Side-chain changes in a minibinder against a Streptomyces Ig domain-containing protein

The target is a bacterial Ig domain-containing protein from Streptomyces, possibly represented here by just one domain. Its binding site lies mostly on strands, spanning S41 to H47, R58 to M64 and K93 to A96, with K38 and P39 in an adjoining loop. All structures and outcomes described here are computed, not measured.

Target sequence: MAAGAVSVALLSAGSAGAFAASPTLSPKPTMTHSATSKPASITVKAHPTTVKAGEKVRFTGHTMGIRTGASVVLQQEKNGAWHNLHVRAAVKKANAFSLTDRPTAKGTQHFRVSHGSTHSPTVNVTVQ

Starting binder, 64 residues: SPADFEPEAYLRALAADPEISADEAAEMVEVTMRELRRRGYSERQVARFRRLADRYLERKRRAA

Predicted starting complex, target first:
């Protein structure tokens, strides 16, 4: 059995040192299909963060590096895995989005917003 | 590029949203600043964003 596992010993050089030529923040869009681009990201907040079961929660935020009109989806963590909630919105002009849900399962519920492989940080909503 | 982040357009939309309080908008501005730093934008760039954001947050607080 000749299955070679090659382990690359990653030196501990924390990638913060990859800053030799920092680009400036462009006031113009730079996320065209070019040789240089920044990775996509999603931020989100819940409004409010505590509700009674069935009450409305708004999830709003913005994207970076995701086109206007692209779809974002609300996800919820259950049993250690993330599931789509069939709650979607288009990214509007100005990179903004808004999603609404009415969670019913009591307790602290974990949500995030996703587009493909890009995910927001987890947002918690307490459902009473 | 159609998928770019436009800081002033974002701040204008955030400030105009009647369902977001000024305090909530300020929290979102702080989150955005941390994200800009994480993505490698310079402190000069983040400071420019903060200065613009402060003007929109001030207007939002006055309108409340």
């Amino acid at each position: 059995m000749a299955a070679g596992a090659v382990s690359v010993a990653l030196l501990s050089a924390g990638s913060a040192g990859a800053f030799a030529a920092s680009p400036t923040l462009s006031p113009k869009p730079t996320m065209t299909h070019s040789a240089t681009s920044k990775p996509a990201s999603i931020t989100v907040k819940a409004h409010p963060t505590t509700v009674k079961a069935g009450e409305k929660v708004r999830f709003t935020g913005h994207t970076m590096g995701i086109r206007t009109g692209a779809s974002v989806v609300l996800q919820q963590e259950k049993n250690g895995a993330w599931h789509n909630l069939h709650v979607r919105a288009a990214v509007k002009k100005a990179n903004a989005f808004s999603l609404t849900d009415r969670p019913t399962a009591k307790g602290t519920q974990h949500f995030r917003v996703s587009h493909g492989s890009t995910h927001s940080p987890t947002v918690n909503v307490t459902v009473q | 590029s159609p998928a770019d982040f436009e800081p002033e357009a974002y701040l204008r939309a955030l400030a105009a949203d009647p369902e977001i309080s000024a305090d909530e908008a300020a929290e979102m501005v702080e989150v955005t600043m941390r994200e800009l730093r994480r993505r490698g934008y310079s402190e000069r760039q983040v400071a420019r964003f903060r200065r613009l954001a402060d003007r929109y947050l001030e207007r939002k607080r006055r309108a409340a």

The binder's second helix runs along the site, from E24 at target H47 to R39 at target P39, while its first helix and neighboring loops also touch the target. Each mutant is made from and compared with the reference, the best design up to that point. Changes always refer to the binder.

L36P+R39L is predicted to be unfavorable for binding. In the reference, both residues rest on target M64, and R39 hydrogen-bonds to target S41 and the P39 backbone. The mutant has no reliable pose. Leucine cannot make those side-chain bonds and proline may distort the helix, so either could be responsible.

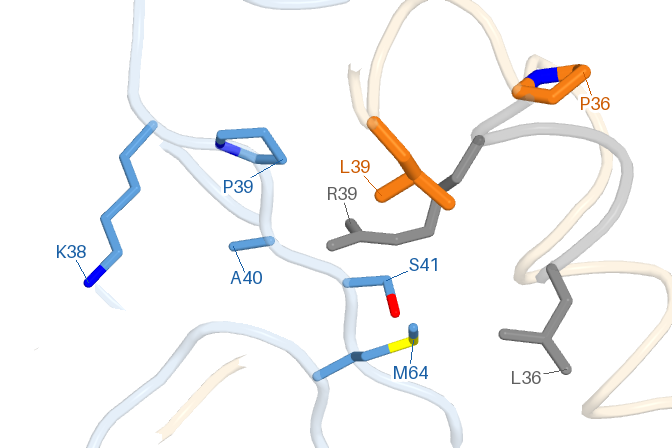
L36P+R39L near target P39, S41 and M64, with old side chains in gray, new ones in orange and target residues in blue. Only one of the repeated predictions is pictured each time, with dashes for its possible hydrogen bonds; only those that persist from model to model count as bonds in the text.

With E27R, the reference is expected to remain the better binder. E27 forms a salt bridge with target K45, and the mutant cannot be placed with confidence. Reversing the charge probably turns attraction into repulsion.

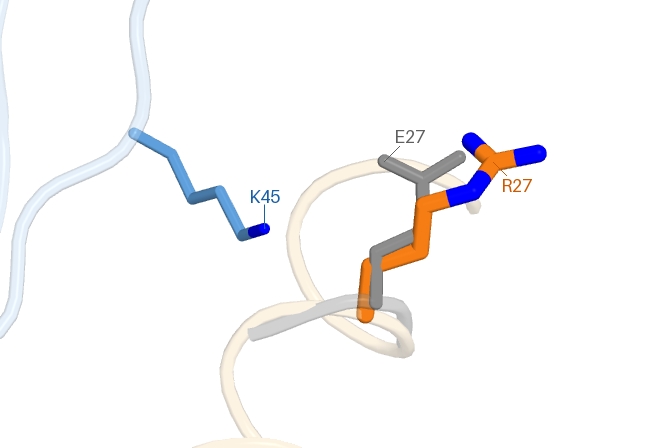
E27R beside target K45.

R39N is predicted to weaken binding, and its pose is uncertain. This change isolates position 39. Asparagine can form hydrogen bonds, but is probably too short to reach target P39 and S41 while lying against M64 as arginine does.

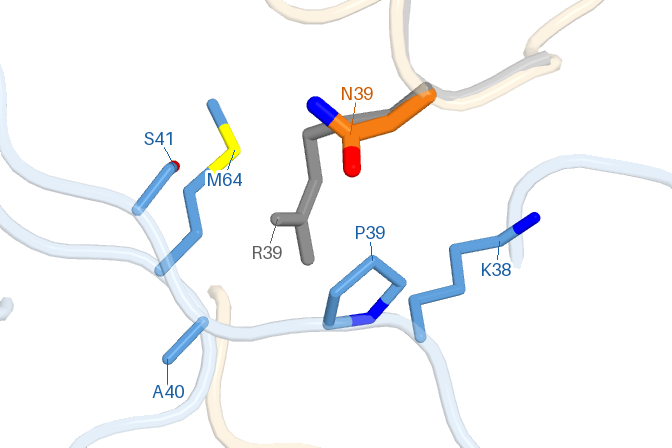
R39N, overlaid on the reference pose, near target P39, S41 and M64.

For A13E+Q45R, the prediction is favorable, and this mutant becomes the reference. Neither original residue has a steady target contact. E13, in the first helix, only grazes target A94, and R45, in the third, still has no lasting partner. The pose shifts, however: binder Y10, I20 and M28 gain packing against target A96, T60 and H47, respectively, while Y10 loses its hydrogen bond to target H62 and E35 its packing on target S41. The new fit may explain the gain, but neither change can be credited alone.

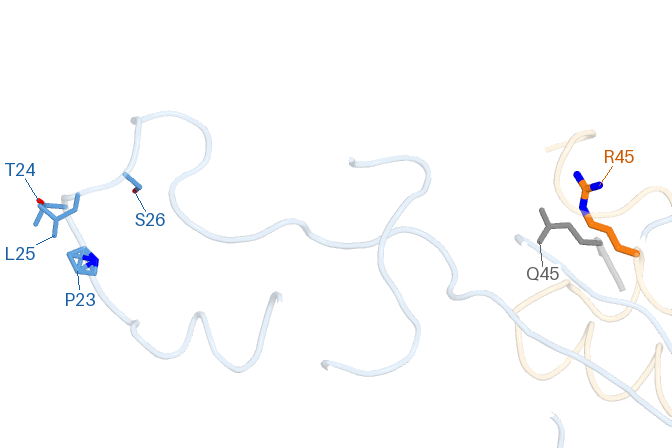
Q45R with target P23, T24, L25 and S26.

F5W+A9S is expected to bind less well than the reference. W5 keeps the phenylalanine's contacts with target H62 and M64 and adds N95, and S9 touches target A94 as alanine does. Elsewhere, binder Y10 loses target A96 and M28 loses target H47, suggesting that extra local contact comes at a cost to the overall fit.

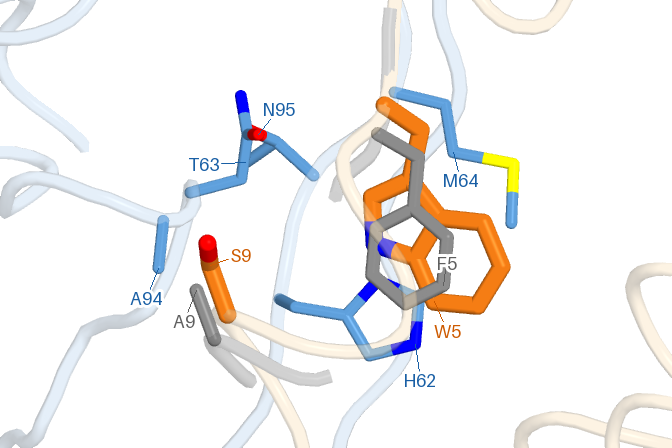
F5W+A9S near target H62, M64, A94 and N95.

A26G+V31E is predicted to weaken binding greatly, leaving no dependable pose. A26 has no steady contact, whereas V31 sits against target T43 and K45. Glutamate may spoil that nonpolar fit despite the nearby lysine, and glycine may loosen the second helix.

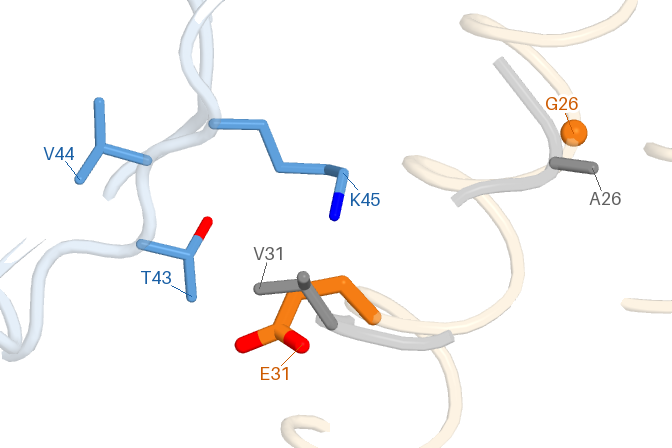
A26G+V31E with target T43, V44 and K45.

The computed effect of R38Y+R39H is strongly unfavorable, and the placement is unresolved. Binder R38 only brushes target S41, so losing the hydrogen bonds of R39 is the likelier cause, although a contribution from the tyrosine cannot be excluded.

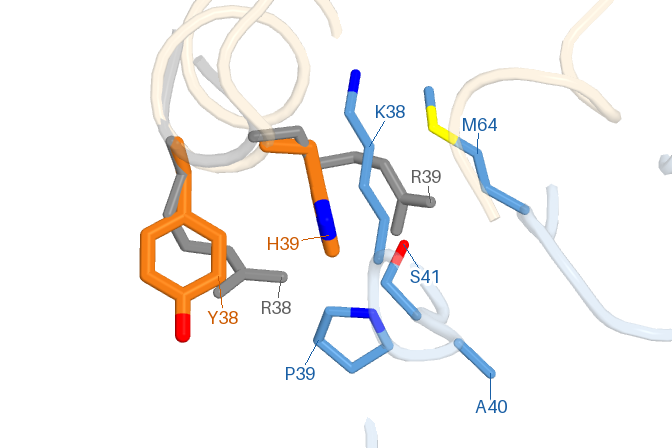
R38Y+R39H, overlaid on the reference pose, near target P39, S41 and M64.

E24H+Y41E is expected to outperform the reference by a wide margin, and replaces it. Where E24 lies against target H47, H24 also meets target R58 and T60 and hydrogen-bonds to the K45 backbone. Binder Y41, in a loop, has only a glancing contact with target K38, and E41 has no steady one. Binder M28 gains target G61, while salt bridges from binder D17, E19 and E27 to target R58, K56 and K45, respectively, disappear. The histidine ring, which both packs and hydrogen-bonds, plausibly outweighs those losses, though it is not tested alone.

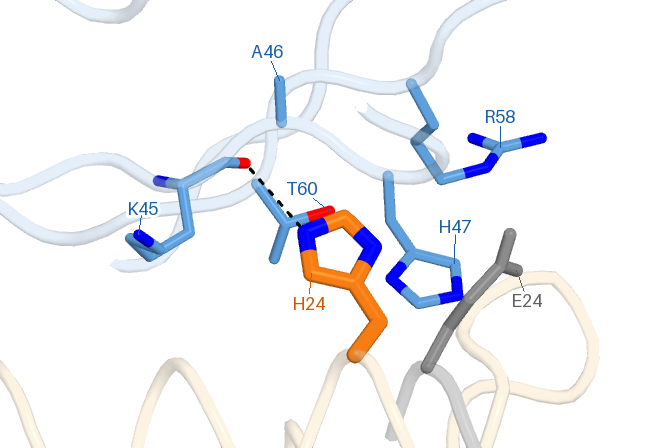
E24H among target K45, H47, R58 and T60.

R38N+R39E is predicted to weaken binding sharply and gives no trustworthy pose. R38 is still marginal, but R39 now leans on target K38 as well as M64. Glutamate might seem to suit that lysine, yet it cannot donate the hydrogen bonds that arginine does, which may account for the loss.

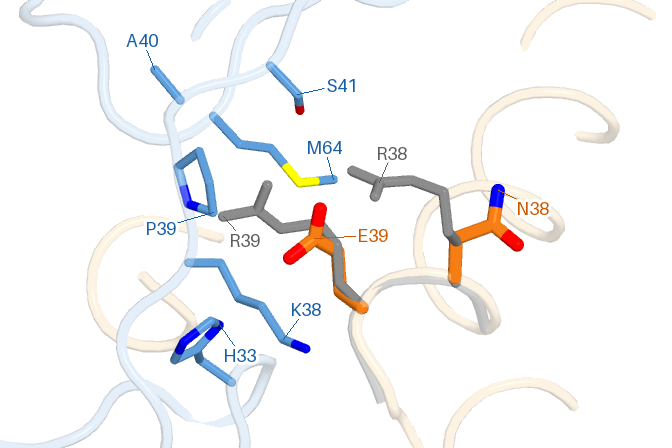
R38N+R39E, overlaid on the reference pose, near target K38, P39, S41 and M64.

The prediction for L14F is highly unfavorable, with the pose in doubt. L14, in the first helix, makes only light contact with target T60, which hardly explains so large an effect. The larger ring may crowd the interface or the binder's own core.

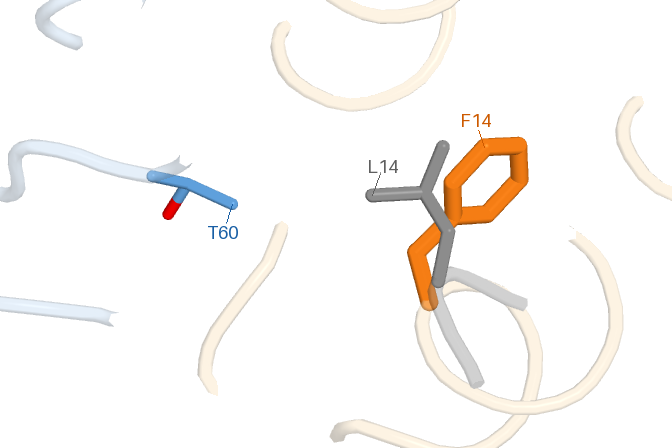
L14F, overlaid on the reference pose, beside target T60.

R39V+G40N is expected to fall far short of the reference, and no clear pose emerges. Valine lacks the reach and hydrogen-bonding groups that R39 brings to target P39 and S41. G40 has no steady contact, but its flexibility may help the chain turn after the second helix.

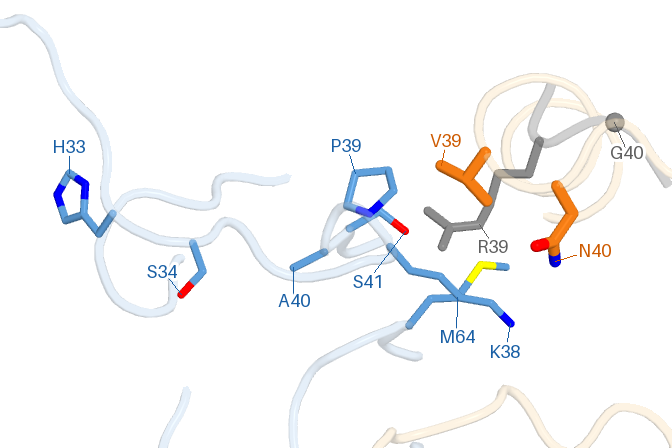
R39V+G40N near target K38, P39, S41 and M64.

E19K is predicted to strengthen binding and is carried forward. This loop residue keeps its backbone hydrogen bond and packing with target R58 but gives up its salt bridge there. Meanwhile, binder E13 gains packing and a salt bridge with target K93. A lysine beside an arginine is not an obvious improvement, so the benefit may be indirect, arising at E13.

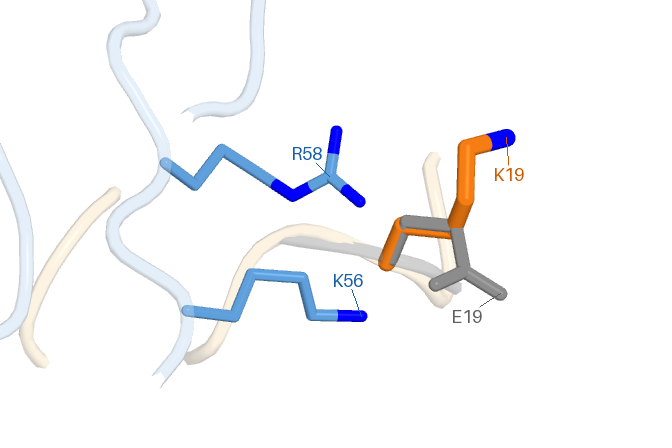
E19K near target K56 and R58.

Y10W+R39N is computed to be very unfavorable, without a reliable placement. Y10 fits against target G61, H62 and A96, where tryptophan may be too bulky. However, R39N alone is already predicted to be harmful in the starting design, so the tryptophan's share is unknown.

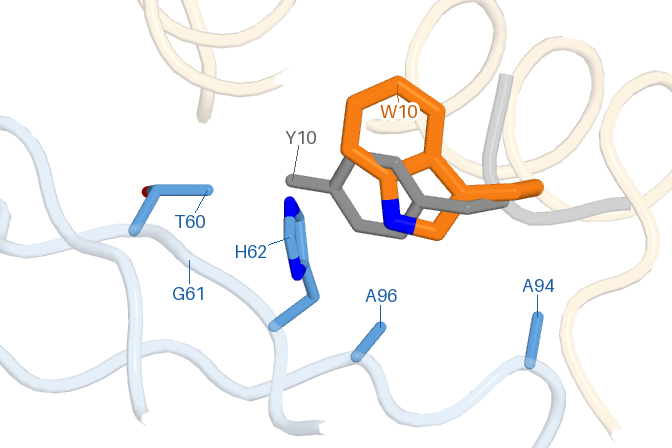
Y10W, overlaid on the reference pose, near target G61, H62 and A96.

Against F5Q+I20N, the reference is expected to remain much the better binder. F5 covers target H62, M64 and N95, and I20 rests on target T60. The mutant's pose is uncertain, plausibly because polar amides replace hydrophobic packing in both loops.

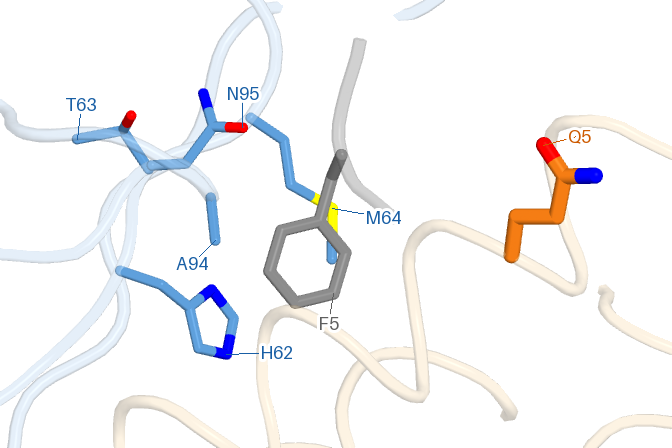
F5Q, overlaid on the reference pose, near target H62, M64 and N95.

M28D+E35D is predicted to weaken binding severely, with no settled pose. M28 spans target V44, K45, T60 and G61 in the middle of the site, and E35 hydrogen-bonds to target S41 and touches M64. Aspartate would likely bury a charge at position 28 and fall short at position 35.

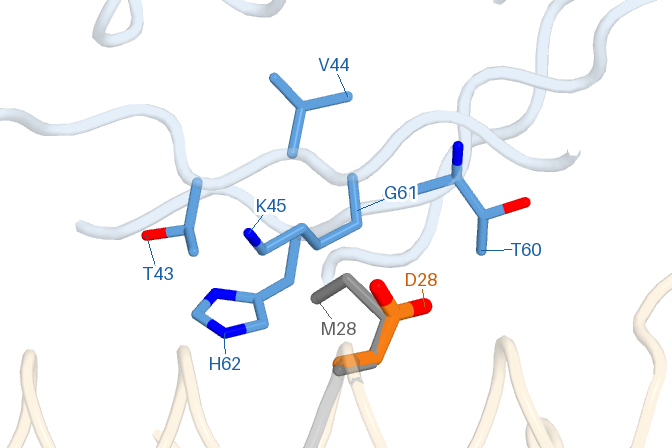
M28D, overlaid on the reference pose, near target V44, K45, T60 and G61.

For T32E+L36N, the prediction is markedly unfavorable and the pose unreliable. T32 packs against and hydrogen-bonds to target H62, while L36 just reaches target M64. Glutamate may be too long for the threonine's place, and asparagine may weaken the helix or its packing.

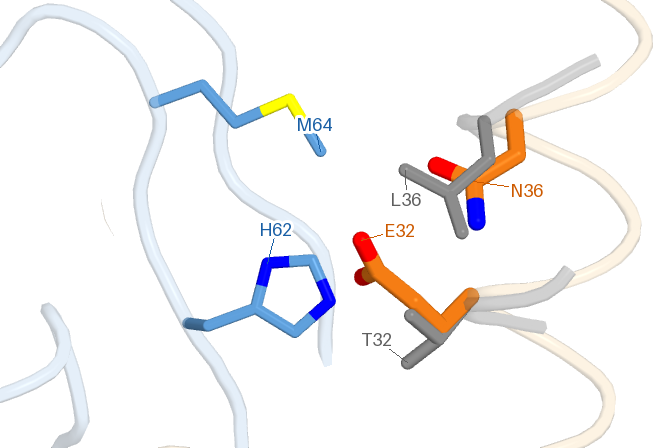
T32E+L36N near target H62 and M64.

The best design overall carries A13E+E19K+E24H+Y41E+Q45R. It is predicted to bind far better than the start, with a confidently modelled interface.

Final binder: SPADFEPEAYLRELAADPKISADHAAEMVEVTMRELRRRGESERRVARFRRLADRYLERKRRAA

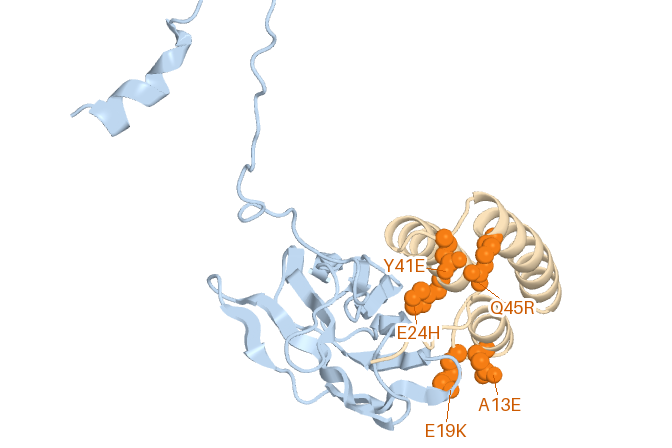
The final complex, with the target in pale blue, the binder in pale orange and side chains that differ from the start as orange spheres.

The predictions favor a binder that covers the target's strands with nonpolar side chains: M28 over V44, K45, T60 and G61, V31 on T43 and K45, I20 on T60, and aromatic F5 and Y10 around H62. They also favor well-placed hydrogen bonds, from binder H24 to the target's K45 backbone, from a compact T32 to target H62, and from the long E35 and R39 to target S41, with R39 also reaching the P39 backbone. The evidence for arginine at 39 is the most consistent, while many other preferences rest on paired changes. Salt bridges appear less decisive: binder E13 pairs with target K93, but lysine is preferred to glutamate at 19, beside target R58. The predictions disfavor replacing R39, placing arginine at 27 opposite target K45 and enlarging L14 to phenylalanine, and, less certainly, putting polar or charged groups at the hydrophobic positions or larger rings at 5 and 10.